# Designing a nanobody against a DUF2969 protein

The target is a DUF2969 domain-containing protein from Enterococcaceae, possibly one domain of a longer chain. Its site combines an N-terminal loop with neighbouring strand and helix residues.

Target sequence: MKKNKPVEVEIKEVNGHDELLIGKKVIGKVAKTADEKFQVETTDGILGVFKSQDDAYEEVLKHWNLNN

The starting binder is a 125-residue nanobody that cannot be placed reliably on the target.

Starting sequence: DVQLVESGGGLVNPGGSLRLSCAASGRTDSILLTGWFRQAPGKEREFVVAISWDGDTYDAVSLEGRFTISRDNAKNTVYLQINSLRPEDTAVYYCASTTSQFFYLLYSAGSFDYWGQGTLVTVSS

All structures and binding effects here are computed, not measured. Numbering runs sequentially along each chain rather than following an antibody scheme. Every substitution is in the binder, and each design is built from and compared with the best design so far.

## Design 1

What's the verdict on leucine 33 to phenylalanine?

Prediction: Unfavourable, with weaker binding. This puts an aromatic ring in CDR1, but neither version docks reliably, so contacts cannot explain the loss. Leu33 stays.

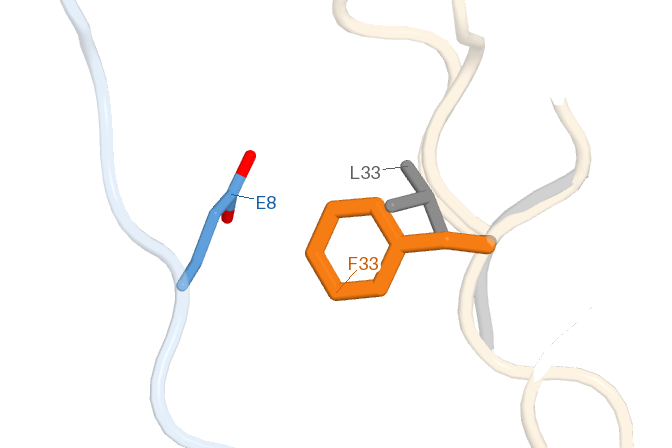
Leucine 33 to phenylalanine near target Glu8, with the old binder overlaid on the new pose (old side chain gray, new orange, target blue). Throughout, dashed lines are the polar contacts of just the one model drawn; the discussion ignores those that don't recur across predictions.

## Design 2

If we swap leucine 33 to alanine, does the modelled hold change?

Prediction: Yes, it loosens. The placement remains uncertain. Both larger and smaller side chains fare worse, so leucine may suit the loop's own shape.

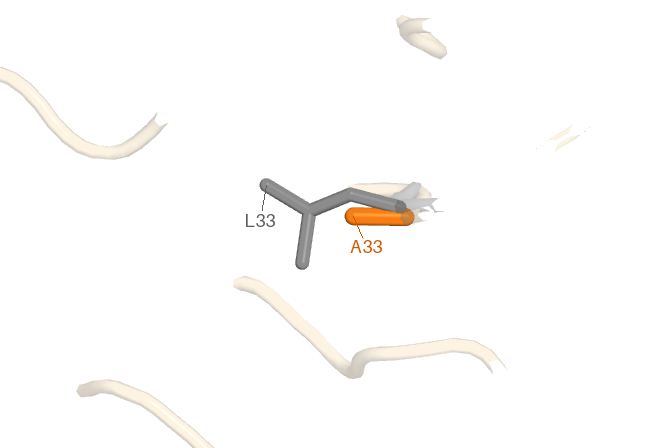
Leucine 33 to alanine, with the old binder overlaid and no target residue close enough to draw.

## Design 3

Does aspartate 54 to glutamate improve or worsen predicted binding?

Prediction: It worsens it. This CDR2 substitution keeps the charge and lengthens the side chain, but there are no dependable contacts to interpret. The binder keeps Asp54.

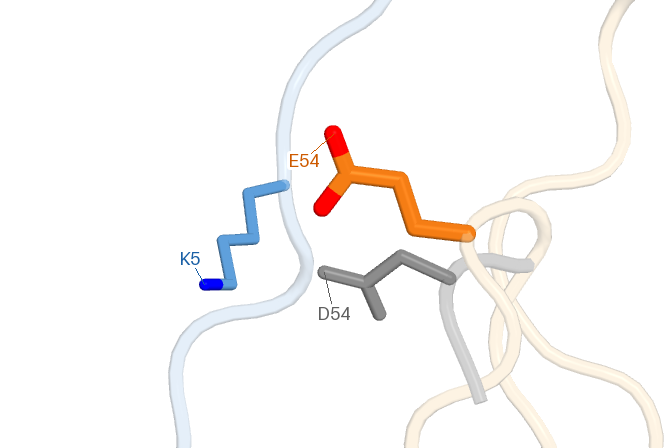
Aspartate 54 to glutamate, with target Lys5.

## Design 4

What is the expected affinity change for tyrosine 107 to arginine?

Prediction: An increase. The complex now has an interpretable arrangement, although Arg107 in CDR3 makes no lasting target contact. Its positive charge might suit the acidic residues of the target's helix, but that is conjecture. Arg107 is carried forward.

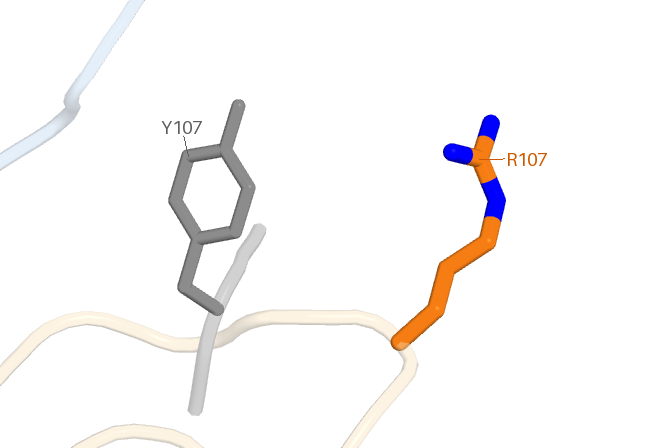
Tyrosine 107 to arginine, with the old binder overlaid and no target residue close enough to draw.

## Design 5

How does phenylalanine 102 to tyrosine fare?

Prediction: Unfavourably, with weaker binding. Phe102 in CDR3 nestles among the target's Val7, Val9, Leu61, Trp64 and Asn65. With tyrosine, the docking becomes uncertain, perhaps because the added hydroxyl fits this largely hydrophobic pocket poorly as the loop stands. Phe102 stays.

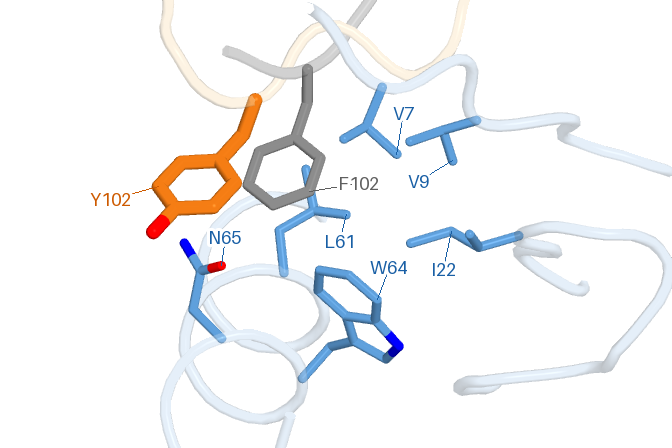
Phenylalanine 102 to tyrosine, overlaid on the earlier pose among target Val7, Val9, Ile22, Leu61, Trp64 and Asn65.

## Design 6

With aspartate 29 to asparagine, is the modelled grip any different?

Prediction: Not really. Either residue at this CDR1 position makes a backbone hydrogen bond to target Lys3, so the negative charge appears dispensable. Asp29 stays.

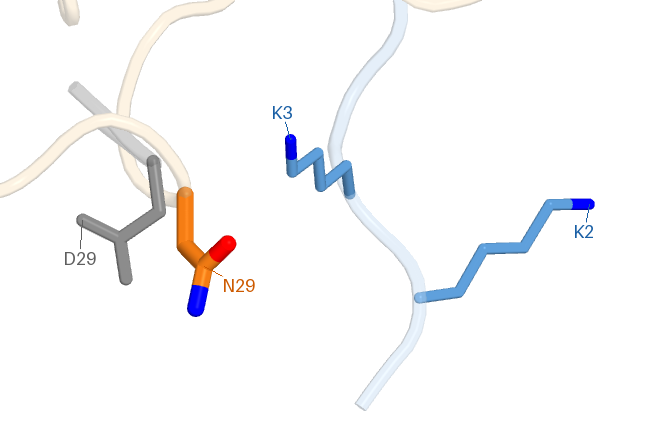
Aspartate 29 to asparagine, with target Lys2 and Lys3.

## Design 7

Do aspartate 29 to asparagine and tyrosine 104 to tryptophan together help or hurt predicted binding?

Prediction: They hurt it. Tyr104 in CDR3 rests against target Val9 and Ile11, whereas the variant cannot be placed reliably. Asn29 alone is neutral, which points to tryptophan, possibly too bulky here. Neither is kept.

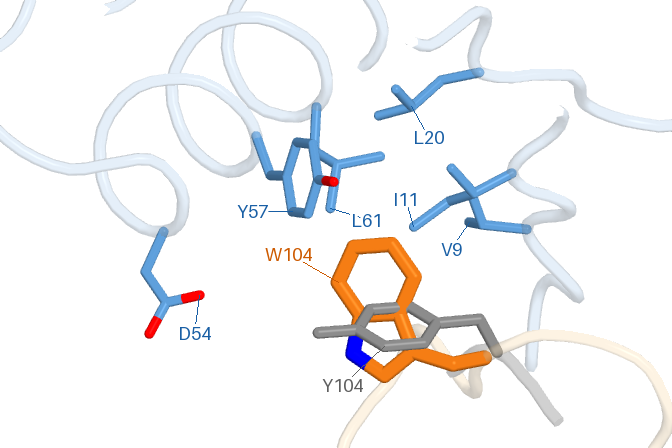
Tyrosine 104 to tryptophan, with target Val9, Ile11, Leu20, Asp54, Tyr57 and Leu61.

## Design 8

What affinity change is expected from leucine 32 to methionine?

Prediction: An increase. Both CDR1 side chains lie against target Lys3 and Pro6, and the binder's Trp53 now also meets Pro6. Flexible, unbranched methionine may let CDR1 and CDR2 settle closer around the target's loop. Met32 is carried forward.

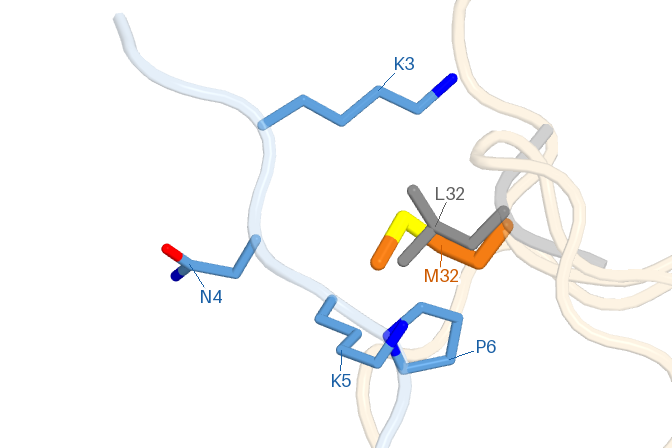
Leucine 32 to methionine, with target Lys3, Asn4, Lys5 and Pro6.

## Design 9

What's the verdict on phenylalanine 102 to tyrosine with Met32 in place?

Prediction: Very unfavourable, with much weaker binding. Phe102 by now also reaches target Ile22, and tyrosine again leaves the docking uncertain. The pocket, as this loop presents it, seems to leave little room for a hydroxyl. Phe102 stays.

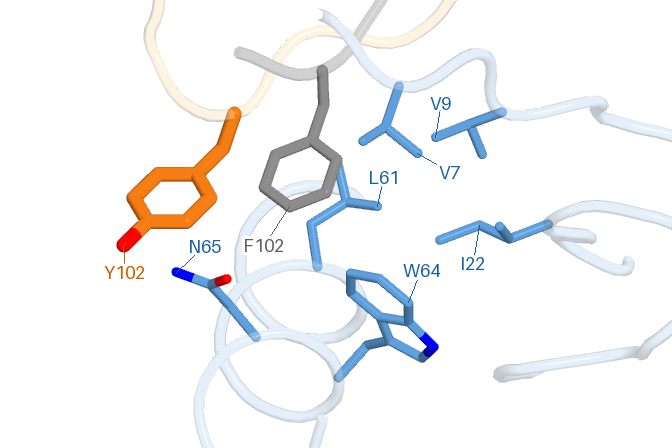
Phenylalanine 102 to tyrosine, overlaid on the earlier pose among target Val7, Val9, Ile22, Leu61, Trp64 and Asn65.

## Design 10

If we combine phenylalanine 102 to tyrosine with leucine 106 to alanine, does the modelled hold change?

Prediction: Yes, it tightens. Tyr102 keeps the pocket contacts except target Leu61, which the binder's Tyr104 picks up. Ala106 sits against target Ile11, which leucine only grazed. Binder Gln101 gains a hydrogen bond to the target's Lys5 backbone, and Arg107 meets target Tyr57.

Only Ala106 separates this from design 9, so the smaller side chain probably lets CDR3 reseat and accommodate tyrosine. Alanine is not tested alone, so whether tyrosine itself helps is unknown. Both are carried forward.

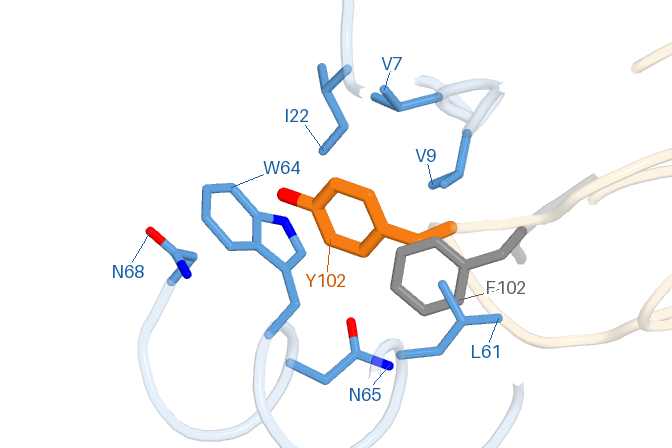
Phenylalanine 102 to tyrosine, with target Val7, Val9, Ile22, Leu61, Trp64, Asn65 and Asn68.

## Design 11

Do serine 52 to glutamate and phenylalanine 103 to isoleucine improve or worsen predicted binding?

Prediction: They worsen it greatly. Ser52 in CDR2 touches target Pro6. Phe103 in CDR3 lies along target Pro6, Val7 and Glu8, pairing its backbone with Val7 and Val9. The variant has no dependable placement. Glutamate may crowd the proline, or isoleucine may poorly replace the flat ring; the effects cannot be separated. Neither is kept.

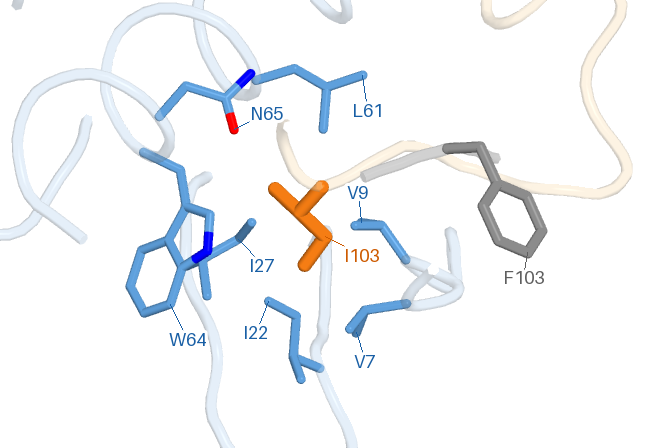
Phenylalanine 103 to isoleucine, overlaid on the earlier pose, with target residues including Val7, Val9, Leu61 and Trp64.

## Design 12

What is the expected affinity change for alanine 109 to serine?

Prediction: An increase. Ala109 in CDR3 has no persistent target contact, while serine just brushes the target's Asp54. A hydroxyl may suit this polar edge, though so light a contact hardly explains the gain. Ser109 is carried forward.

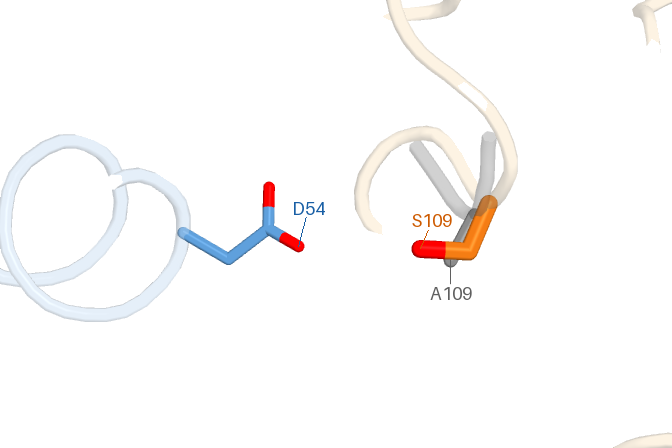
Alanine 109 to serine, with target Asp54.

## Design 13

How do tyrosine 58 to phenylalanine and phenylalanine 103 to isoleucine fare together?

Prediction: Very unfavourably, with much weaker binding. Tyr58 in CDR2 and Phe103 both lean on target Glu8, and changing them leaves the docking uncertain. Ile103 is shared with design 11, making it the likelier cause, but it is never isolated. Neither is kept.

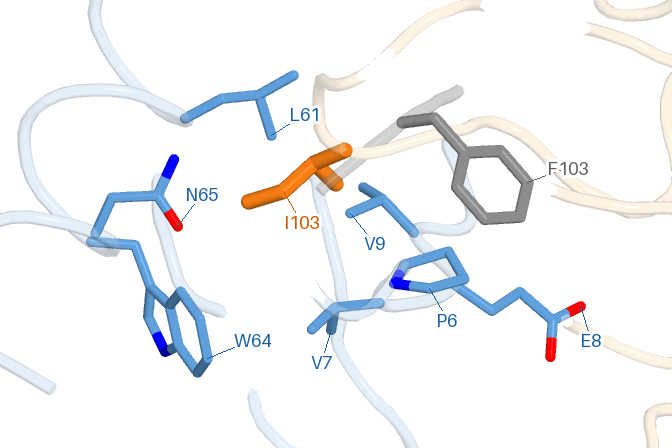
Phenylalanine 103 to isoleucine, with target residues including Pro6, Val7, Glu8 and Val9.

## Design 14

If we swap aspartate 54 to serine, does the modelled grip change?

Prediction: Not really. The binder's Asp54 forms a salt bridge with target Lys5, whereas serine simply rests against it. Binder Trp53 gains contact with Lys5, while Met32 loses target Asn4. These shifts may balance, or the salt bridge may contribute little. Asp54 stays.

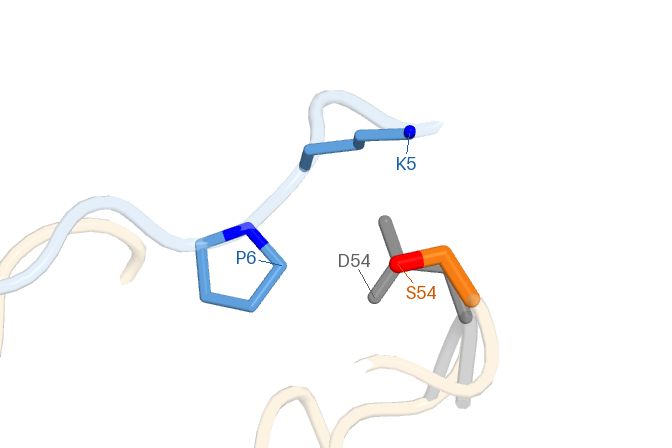
Aspartate 54 to serine, with target Lys5 and Pro6.

## Design 15

Does aspartate 29 to tyrosine strengthen or weaken predicted binding?

Prediction: Neither; it looks neutral. The backbone hydrogen bond to target Lys3 persists, and the ring adds contact with that lysine without evident benefit. As with asparagine, the backbone seems to matter more than the side chain. Asp29 stays.

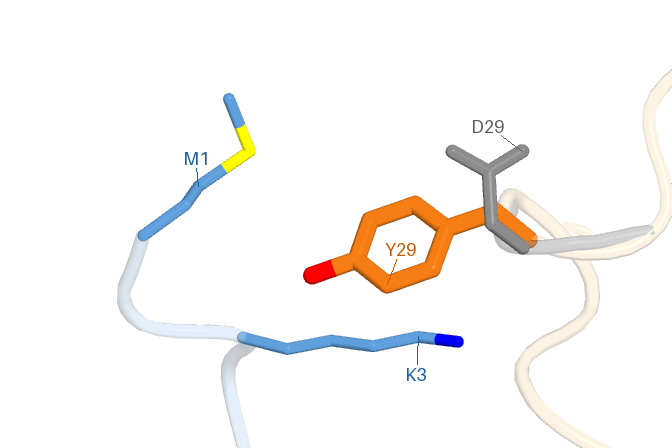
Aspartate 29 to tyrosine, with target Met1 and Lys3.

## Design 16

What affinity change is expected from tyrosine 58 to arginine?

Prediction: A large decrease. Arginine keeps the contact with target Glu8 and adds a salt bridge. However, binder Met32 loses target Asn4, and Gln101 loses its hydrogen bond to the target's Lys5 backbone. The new charge pair may come at the cost of the fit along the target's loop. Tyr58 stays.

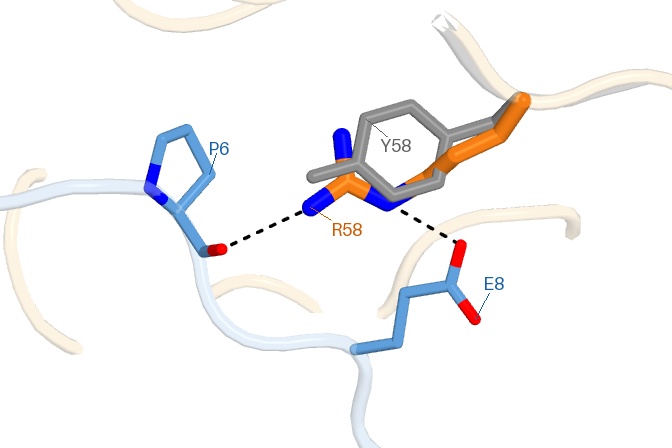
Tyrosine 58 to arginine, with the old binder overlaid, beside target Pro6 and Glu8.

## What this target wants from a binder

Design 12 is the best overall, carrying Met32, Tyr102, Ala106, Arg107 and Ser109. It is predicted to bind far better than the start, with a confidently modelled interface.

Final sequence: DVQLVESGGGLVNPGGSLRLSCAASGRTDSIMLTGWFRQAPGKEREFVVAISWDGDTYDAVSLEGRFTISRDNAKNTVYLQINSLRPEDTAVYYCASTTSQYFYLARSSGSFDYWGQGTLVTVSS

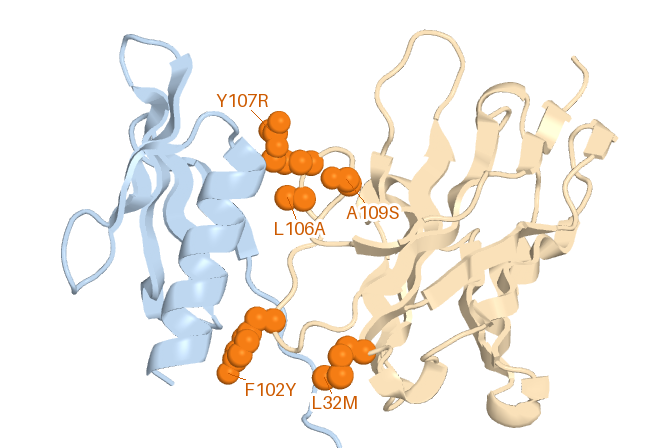
The final complex, with the target pale blue, the binder pale orange and side chains that differ from the start as orange spheres.

The predictions favour a CDR3 that pairs its backbone with target Val7 and Val9, through binder Gln101 and Phe103, and presents aromatic rings at positions 102 to 104. Tyr102 fills the pocket between the target's valines, Ile22 and Trp64, but is tolerated only alongside a small residue at 106, next to target Ile11. Tyr104 spans target Ile11, Tyr57 and Leu61 and hydrogen bonds to target Asp54.

Along the helix, they favour a long, positive side chain at 107: in the final model, arginine lies against target Tyr57, hydrogen bonds to Gln53 and forms a salt bridge with Asp54. Small, polar serine is preferred to alanine at 109.

Around the target's N-terminal loop, they favour flexible Met32, with binder Ser52 and Trp53 against Pro6 and Tyr58 against Glu8. Binder position 29 tolerates varied side chains, and 54 accepts serine.

The predictions argue against arginine at 58 and probably tryptophan at 104. Isoleucine at 103 is suspect, while glutamate at 52 and phenylalanine at 58 are tested only alongside it. Replacing Leu33 or lengthening the binder's Asp54 is also disfavoured, though only tested in the uncertain starting complex.